# Antibody mutations against a protein adenylyltransferase

Target, a protein adenylyltransferase or one domain of it: MYVIETLRRHGKEIRERFSVRRMGVFGSYARGDQREGSDVDILVEFDKPTFDNFMDLSIYLKDLLGKEVDLVTPNSLSPYIRPMVEKEVVWCG

Starting Fv, with heavy chain (HC) and light chain (LC) each numbered sequentially: VH: QVQLVQSGAEVKKPGASVKVSCKASGYILIDDRIHWVRQAPGQGLEWMGRISLLLGVIKYAPRLQDRVTMTRDTSTSTVYMELSSLRSEDTAVYYCARRETRDSMYWGQGTTVTVSS VL: DVVMTQSPLSLPVTLGQPASISCKSSQSVLDNEGFTYLNWFQQRPGQSPRRLIYEASNRSSGVPDRFSGSGSGTDFTLKISRVEAEDVGVYYCMQNLGGSWTFGQGTRLEIK

Folding the sequences together gives this model.
């Protein structure tokens, strides 16, 4: 709840600063069964997928959430894993 | 139930590399991570890093990041830890560990790596 | 770089008596949602580590109720209300805020 709401609240800044088309949470934070030490798993689709946008967004999100963030793109996921992630993702905008 | 089974003991010379495997059984969540921890004889536990079996996302301990490589094979549910440029102080038992639920965690049986001339 | 400091490092205890182990972190292990990323592990001689406590005070499944954890922020304590012979081993605290694990030095518990 906290993570998803925080990301939605900052959606405009995220889209504009990092050229994000849309972004969502998956894994334990999407299922609501997050545990101590759970990383926040984020699926991001960029309009402009550059190394700088990826790295800068990762740093921004870690600071914003006060948690470790693992940022992935759809193309980084295998054909087997991608549908599983897409099935459980909660889009933040 | 869930088990982590590691490859057998290794004896290596200084300067060589070692690759230890950890095979996971049971149900695997998309966001599961497998951690590597080592313990030199008579010493404490040292975290080496972790890898997501399904996602392939990796984080290394900064002290080891220039010598450790973690990989995975999703078809066999196996993760690997490779340590290069071995030194005598790398002699240790190497463990893999996985948190299954909030209140349960599983450890492999350990793999003894001995580095000697 | 979080540093976890345990005391004592050696703890001889008479059977049936209480034991207490302190763990201090160099930084708060509390996240923005109020979760405390502090764990206690037991390692019996010749065995893999076993988690006893998670989130500072919750016993892991199958851990006897004579083990308890307490504390918050940077100061944490593991207590054993009555030490039994099977409790011999090394005890580690560990923090896992931010995805990295950091262990304390370990406390060796022995029966005197």
């Amino acid at each position: 709840m906290y993570v998803i709401e925080t990301l939605r609240r900052h959606g405009k800044e995220i889209r504009e600063r990092f050229s994000v088309r849309r972004m969502g949470v998956f894994g334990s934070y999407a299922r609501g069964d997050q545990r101590e030490g759970s990383d926040v798993d984020i699926l991001v689709e960029f309009d402009k997928p550059t190394f700088d946008n990826f790295m800068d967004l990762s740093i921004y999100l870690k600071d914003l959430l006060g948690k470790e963030v693992d940022l992935v793109t759809p193309n980084s996921l295998s054909p087997y894993i991608r549908p599983m992630v897409e099935k459980e993702v909660v889009w933040c905008g | 139930q869930v088990q982590l089974v590691q490859s057998g003991a290794e004896v290596k010379k200084p300067g060589a590399s070692v690759k230890v495997s950890c095979k996971a059984s049971g149900y695997i969540l998309i966001d599961d991570r497998i951690h590597w921890v080592r313990q030199a004889p008579g010493q404490g536990l040292e975290w080496m890093g972790r890898i997501s079996l399904l996602l392939g996302v990796i984080k290394y301990a900064p002290r080891l990041q220039d010598r450790v490589t973690m990989t995975r094979d999703t078809s066999t549910s196996t993760v690997y830890m490779e340590l290069s440029s071995l030194r005598s102080e790398d002699t240790a038992v190497y463990y893999c560990a996985r948190r299954e639920t909030r209140d349960s965690m599983y450890w492999g049986q350990g793999t003894t790596v001995t580095v000697s001339s | 770089d979080v540093v976890m400091t345990q005391s004592p490092l050696s703890l001889p205890v008479t059977l049936g008596q209480p034991a207490s182990i302190s763990c201090k972190s160099s930084q708060s292990v509390l996240d923005n949602e109020g979760f405390t990323y502090l764990n206690w592990f037991q390692q019996r001689p010749g065995q893999s580590p076993r988690r006893l406590i998670y989130e500072a005070s919750n016993r892991s499944s199958g851990v006897p109720d004579r083990f308890s954890g307490s504390g918050s922020g940077t100061d944490f304590t593991l207590k054993i209300s009555r030490v039994e012979a099977e409790d011999v081993g090394v005890y580690y605290c560990m923090q896992n805020l931010g995805g990295s694990w950091t262990f304390g030095q370990g406390t060796r518990l022995e029966i005197k």

Every structure and outcome here is computed, and none is measured.

## Mutant 1

Do HC L29G, HC T101S, HC S104K and LC Y37L compromise binding relative to the starting design?

No, predicted binding roughly matches it, so the start remains the current lead. HC G29 gives up leucine's contact with target R31, while LC L37 covers target E36 and G37 as tyrosine did. HC S101 only grazes the target, and HC K104 makes no lasting contact.

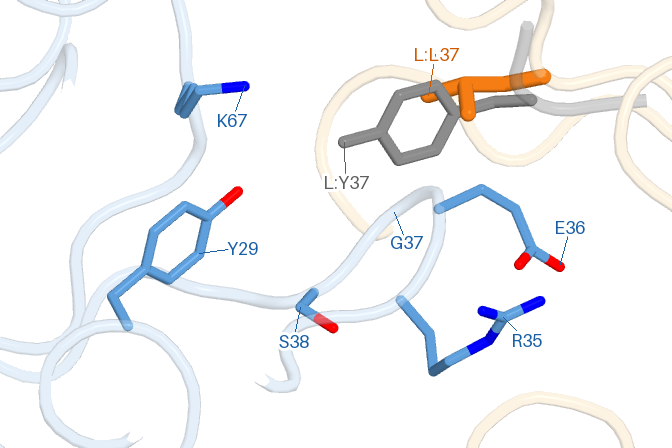
LC Y37L, with the old side chain gray and the new one orange, near target E36 and G37 in blue. Throughout, dashed lines are the polar contacts of just the one model drawn; the description keeps to bonds found in a majority of the models.

## Mutant 2

Say we introduce HC D103G and LC E33D. Gain, loss, or no real change in binding?

A predicted gain, and both mutations enter the current lead. The shorter LC D33 keeps the salt bridge to target K67 but no longer lies against target Y2, and neighbouring LC N32 gains a hydrogen bond to that lysine. HC G103 removes a negative charge near target E36, which may ease repulsion. Either mutation could be responsible.

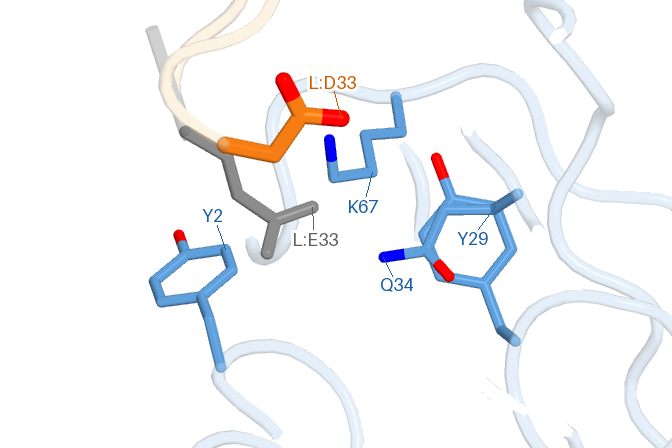
LC E33D with target Y2, Y29 and K67.

## Mutant 3

Suppose HC T101S and LC Y37W are introduced. What happens to binding?

Probably little, as modelled, and neither is kept. The larger LC W37 extends its contact to target R35 and S38, while HC S101 only brushes target E36. A salt bridge returns elsewhere, but two LC hydrogen bonds disappear, perhaps cancelling the gains.

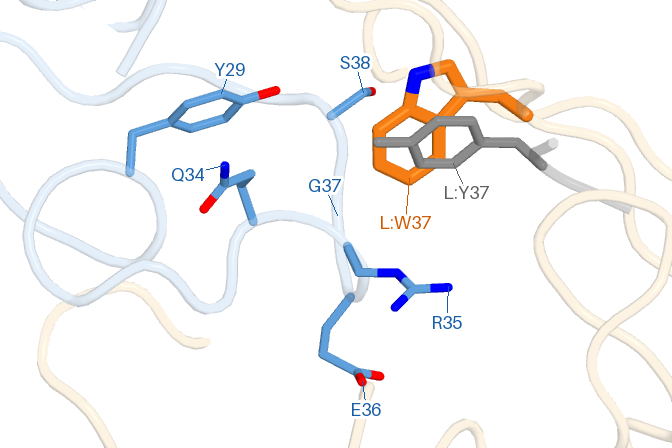
LC Y37W beside target R35, E36, G37 and S38.

## Mutant 4

How do HC L29P, LC F35Y, LC Y37L and LC G98M look for binding?

Promising: predicted binding improves, and all four join the current lead. LC M98 rests against target G66 and K67, adding surface that glycine cannot offer, and HC R50 gains a salt bridge to target E68. LC L37 keeps tyrosine's contacts, LC Y35 loses touch with target R35, and HC P29 makes no stable contact. Methionine is a plausible contributor, but it is not tested alone.

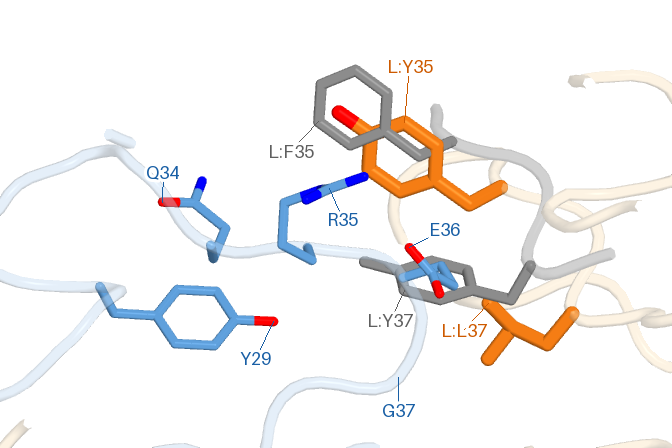
LC Y37L and LC F35Y near target R35, E36 and G37.

## Mutant 5

Is binding impaired by HC I30V, HC L54T, HC V57H and LC D33F?

Yes, severely in the prediction, and the current lead stands. HC I30 nestles against target I81, M84 and V85, which the shorter valine hardly reaches. LC F33 trades the salt bridge to target K67 for nonpolar contact. These losses may outweigh a new hydrogen bond from HC H57 to target D70. HC T54 still meets target I81.

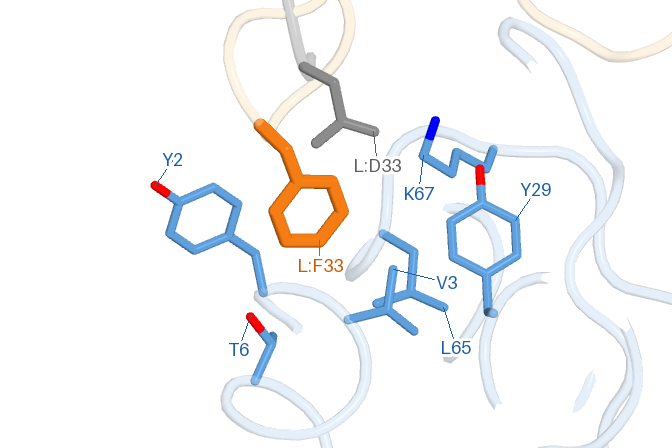
LC D33F with target Y2, V3, L65 and K67.

## Mutant 6

Do HC D31H, HC E100Y, HC R102Y and LC D33M compromise binding relative to the current lead?

Yes, predicted binding is far worse, and none is kept. The mutant cannot be placed reliably on the target, so its contacts are unknown. It removes two salt-bridging aspartates, which may explain the drop: HC D31 pairs with target R31, and LC D33 with target K67.

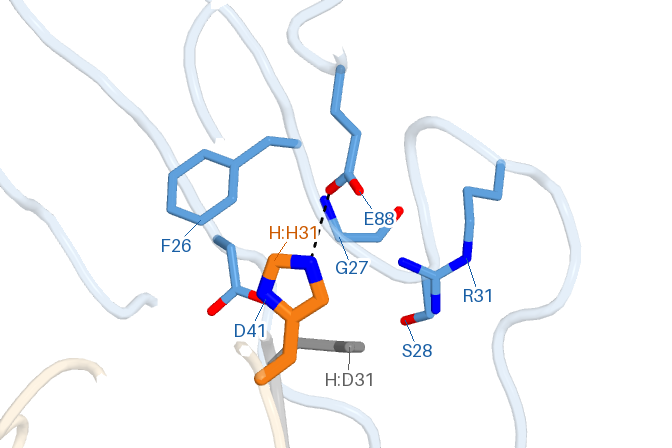
HC D31H with target G27, S28, R31 and D41.

## Mutant 7

Say we build in HC R50L and LC G99H. Gain, loss, or no real change?

A large computed loss, so the current lead holds. HC R50, in CDR-H2, forms salt bridges with target D39, E68 and D70, whereas leucine engages none of them. LC H99 leans against target E68, apparently a poor substitute for a full positive charge in this acidic cluster.

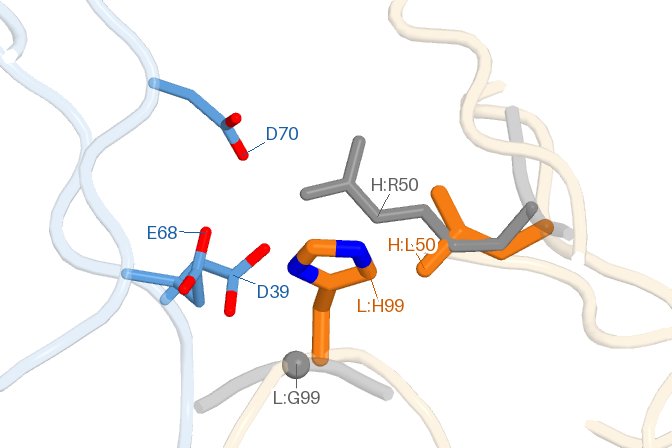
HC R50L and LC G99H with target D39, E68 and D70.

## Mutant 8

Suppose the binder receives HC R50F and HC V57I. What happens to binding?

It is predicted to weaken sharply, and both are dropped. HC F50 loses arginine's salt bridges and forms no stable contact instead, suggesting that bulk cannot replace charge here. HC I57 still lies against target D70, though it may share the blame.

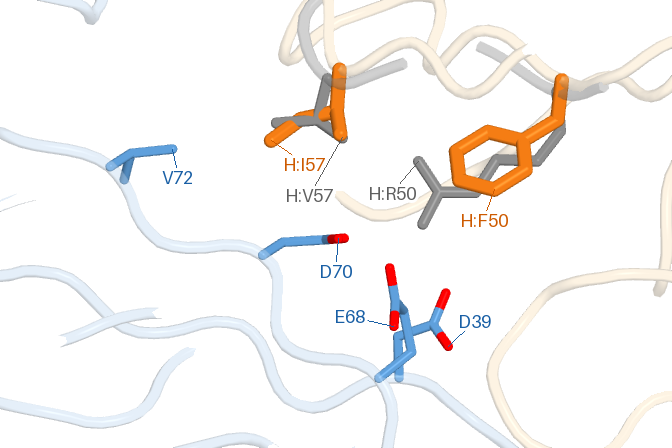
HC R50F and HC V57I with target D39, E68, D70 and V72.

## Mutant 9

How do HC G103L and LC L37K look for binding?

Poor; modelled binding deteriorates, and the current lead stays. LC K37 gains a hydrogen bond to the backbone of target R35 but loses leucine's contact with target E36. HC L103 finds no partner. Elsewhere, HC R102 comes close to target R35, a potentially repulsive pairing, and HC R50 loses its bridge to target E68.

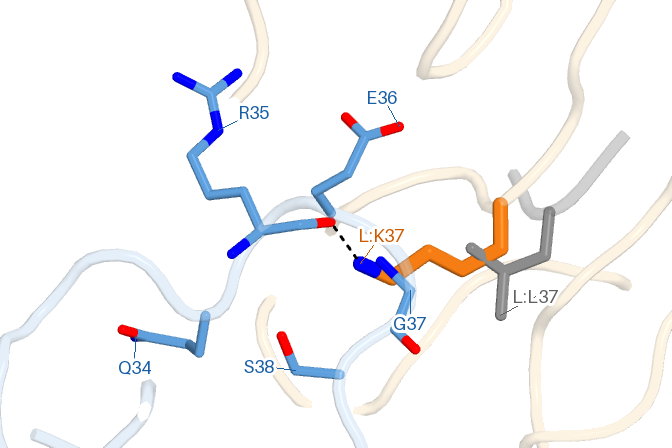
LC L37K beside target R35, E36 and G37.

## Mutant 10

Is binding impaired by HC I30N and HC R50N?

Yes, it is predicted to suffer greatly, and neither is retained. Polar HC N30 gives up the hydrophobic contacts with target I81, M84 and V85, while neutral HC N50 leaves the acidic cluster. The antibody shifts on the target, plausibly because two anchors go at once.

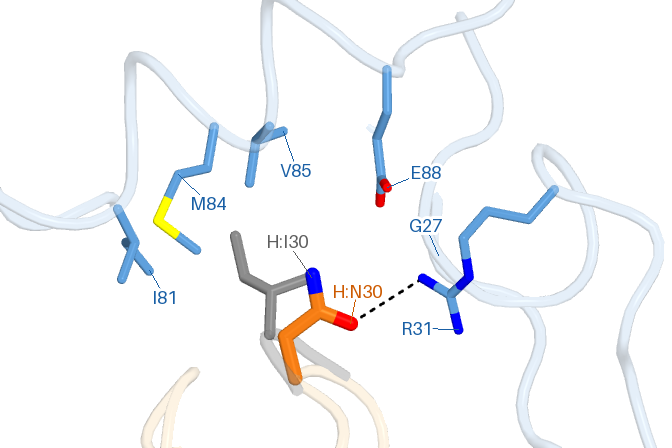
HC I30N with target R31, I81, M84 and V85.

## Mutant 11

Do HC D31L and LC N32G compromise binding relative to the current lead?

Yes, computed binding falls, and both are discarded. HC L31 contacts target F26, G27 and D41, but cannot reproduce aspartate's salt bridge to target R31 or its hydrogen bond to the backbone of target S28. Those bonds seem worth having a like charge near target D41. LC G32 also changes backbone partner, from target L65 to G66, so the cause is not isolated.

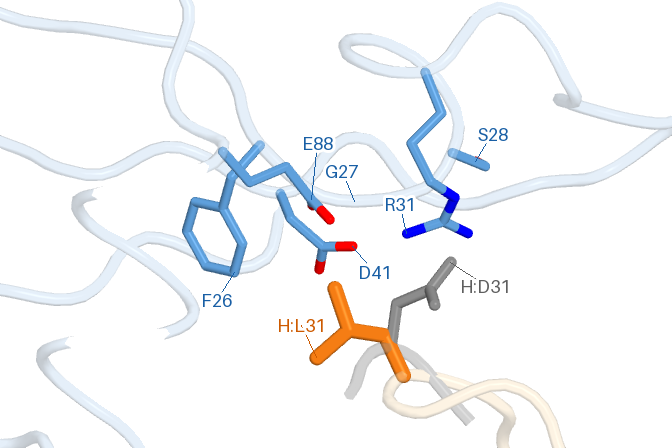
HC D31L with target F26, G27, S28, R31 and D41.

## Mutant 12

Say we make HC E100H and LC N32T. Gain, loss, or no real change?

A modelled gain, and both pass into the current lead. LC T32 keeps the hydrogen bond to the backbone of target L65, adds one to target K67 and fits against target G66. HC H100 has no stable contact, but nearby HC R99 and G103 gain hydrogen bonds to target R35 and E36, respectively. Any benefit from histidine is therefore probably indirect.

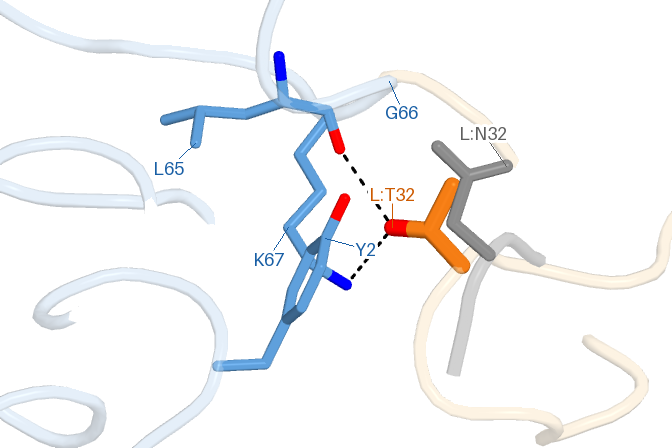
LC N32T with target L65, G66 and K67.

## Mutant 13

Suppose HC V57I and HC S104K are introduced. What happens to binding?

It is expected to weaken greatly, leaving the current lead in place. HC I57 adds target V72 to its contact with target D70, and HC K104, like serine, does not engage the target. HC G103 loses its hydrogen bond to target E36, but the contacts do not readily explain so large a drop.

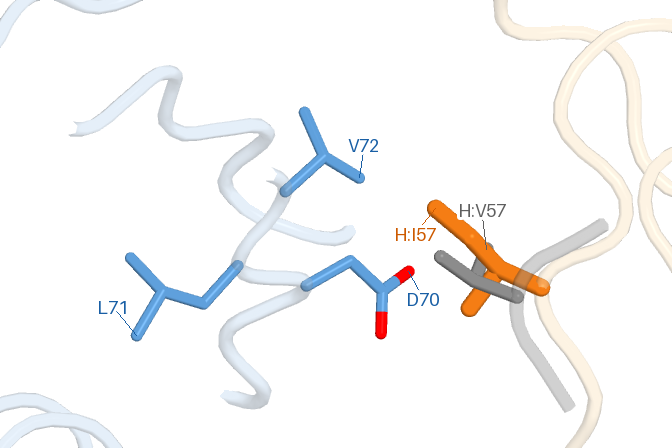
HC V57I beside target D70, L71 and V72.

## Mutant 14

How do HC I30W, HC K59N, LC E55Y and LC M98N look for binding?

Very poor; predicted binding falls steeply, and none is adopted. HC W30 touches more of the target than isoleucine does. However, HC N59 loses the salt bridge to target E68, LC Y55 loses the one to target R35, and LC N98 only skims target G66 and K67. These losses could mask any effect of tryptophan.

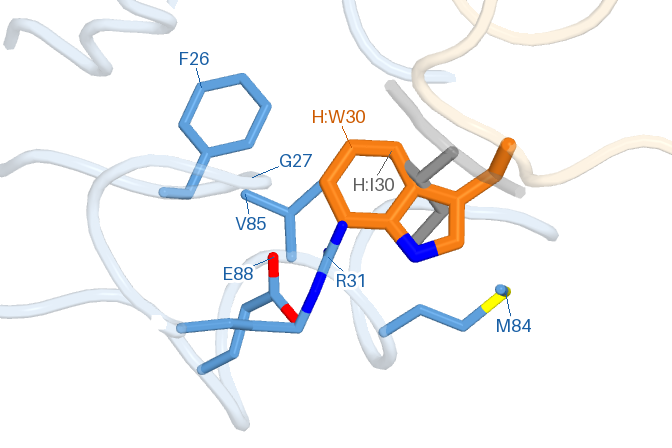
HC I30W with target F26, M84, V85 and E88.

## Mutant 15

Is binding impaired by LC Y54S and LC E55L?

Yes, heavily according to the prediction, so the current lead remains. Framework residue LC Y54 lies against target E36, which serine scarcely reaches. LC L55 touches that glutamate but loses both the hydrogen bond to its backbone and the salt bridge to target R35. HC R99 and G103 also lose hydrogen bonds here, suggesting that the two chains hold this loop together.

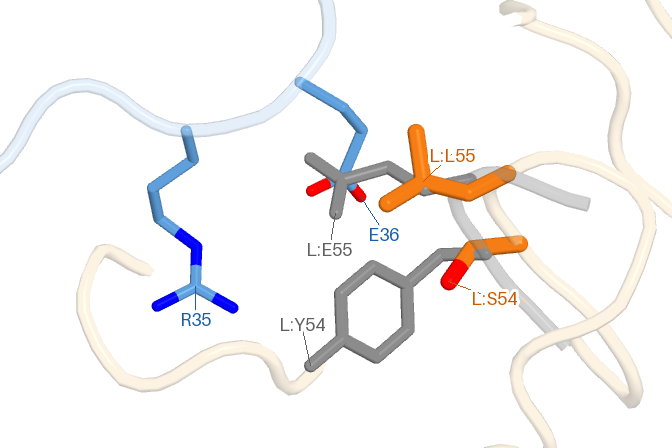
LC E55L and LC Y54S with target R35 and E36.

## Mutant 16

Do HC R99K and LC L37Y compromise binding relative to the current lead?

Yes, predicted binding declines, and neither is kept. HC R99 forms a salt bridge with target E36 and hydrogen bonds with target S38 and the backbone of target R35 and E36. Lysine retains only the bond to target S38. LC Y37 meets target G37 as leucine does, so losing arginine's broad hydrogen-bonding group is the likelier cause.

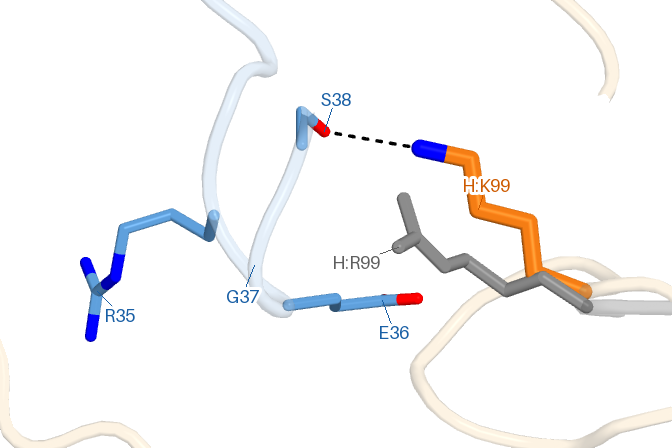
HC R99K with target R35, E36 and S38.

## The best design

Mutant 12 is the overall best and is predicted to bind far better than the start. It carries HC L29P, E100H and D103G, with LC N32T, E33D, F35Y, Y37L and G98M.

Final sequence: VH: QVQLVQSGAEVKKPGASVKVSCKASGYIPIDDRIHWVRQAPGQGLEWMGRISLLLGVIKYAPRLQDRVTMTRDTSTSTVYMELSSLRSEDTAVYYCARRHTRGSMYWGQGTTVTVSS VL: DVVMTQSPLSLPVTLGQPASISCKSSQSVLDTDGYTLLNWFQQRPGQSPRRLIYEASNRSSGVPDRFSGSGSGTDFTLKISRVEAEDVGVYYCMQNLMGSWTFGQGTRLEIK

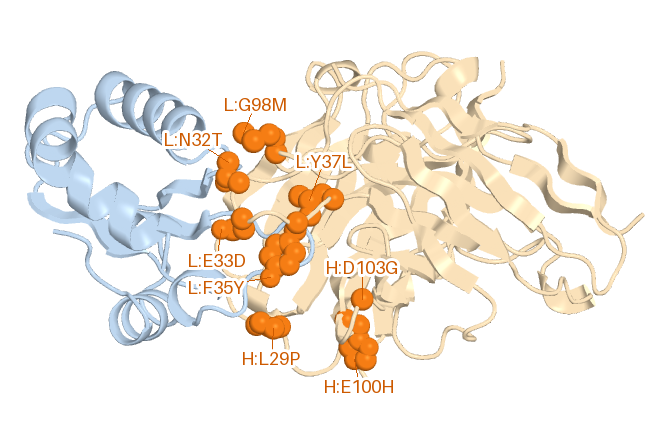
The final complex, with the target pale blue, the binder pale orange and side chains that differ from the start as orange spheres.

## What this target wants from a binder

Because every mutant combines mutations, preferences at single positions are inferences. The predictions favor positive side chains at HC R33, R50 and K59, facing the acidic patch of target D39, D41, E68 and D70. They favor hydrophobic HC I30, L54 and L55 against target F26, I81, M84 and V85, with acidic HC D31 pairing with target R31.

The target loop from R35 to S38 appears best served by arginine at HC 99, an aromatic ring at LC 54 and an acid at LC 55, with glycine at HC 103 offering its backbone. Around target L65 to K67, the predictions favor acidic LC D31 and D33, small polar LC T32 and the flexible nonpolar side chain of LC M98.

They argue against removing the charge at HC R50 or D31, shortening HC I30 or making it polar, and trading salt bridges for nonpolar contact. Even the conservative HC R99K and V57I appear only in mutants predicted to bind more weakly.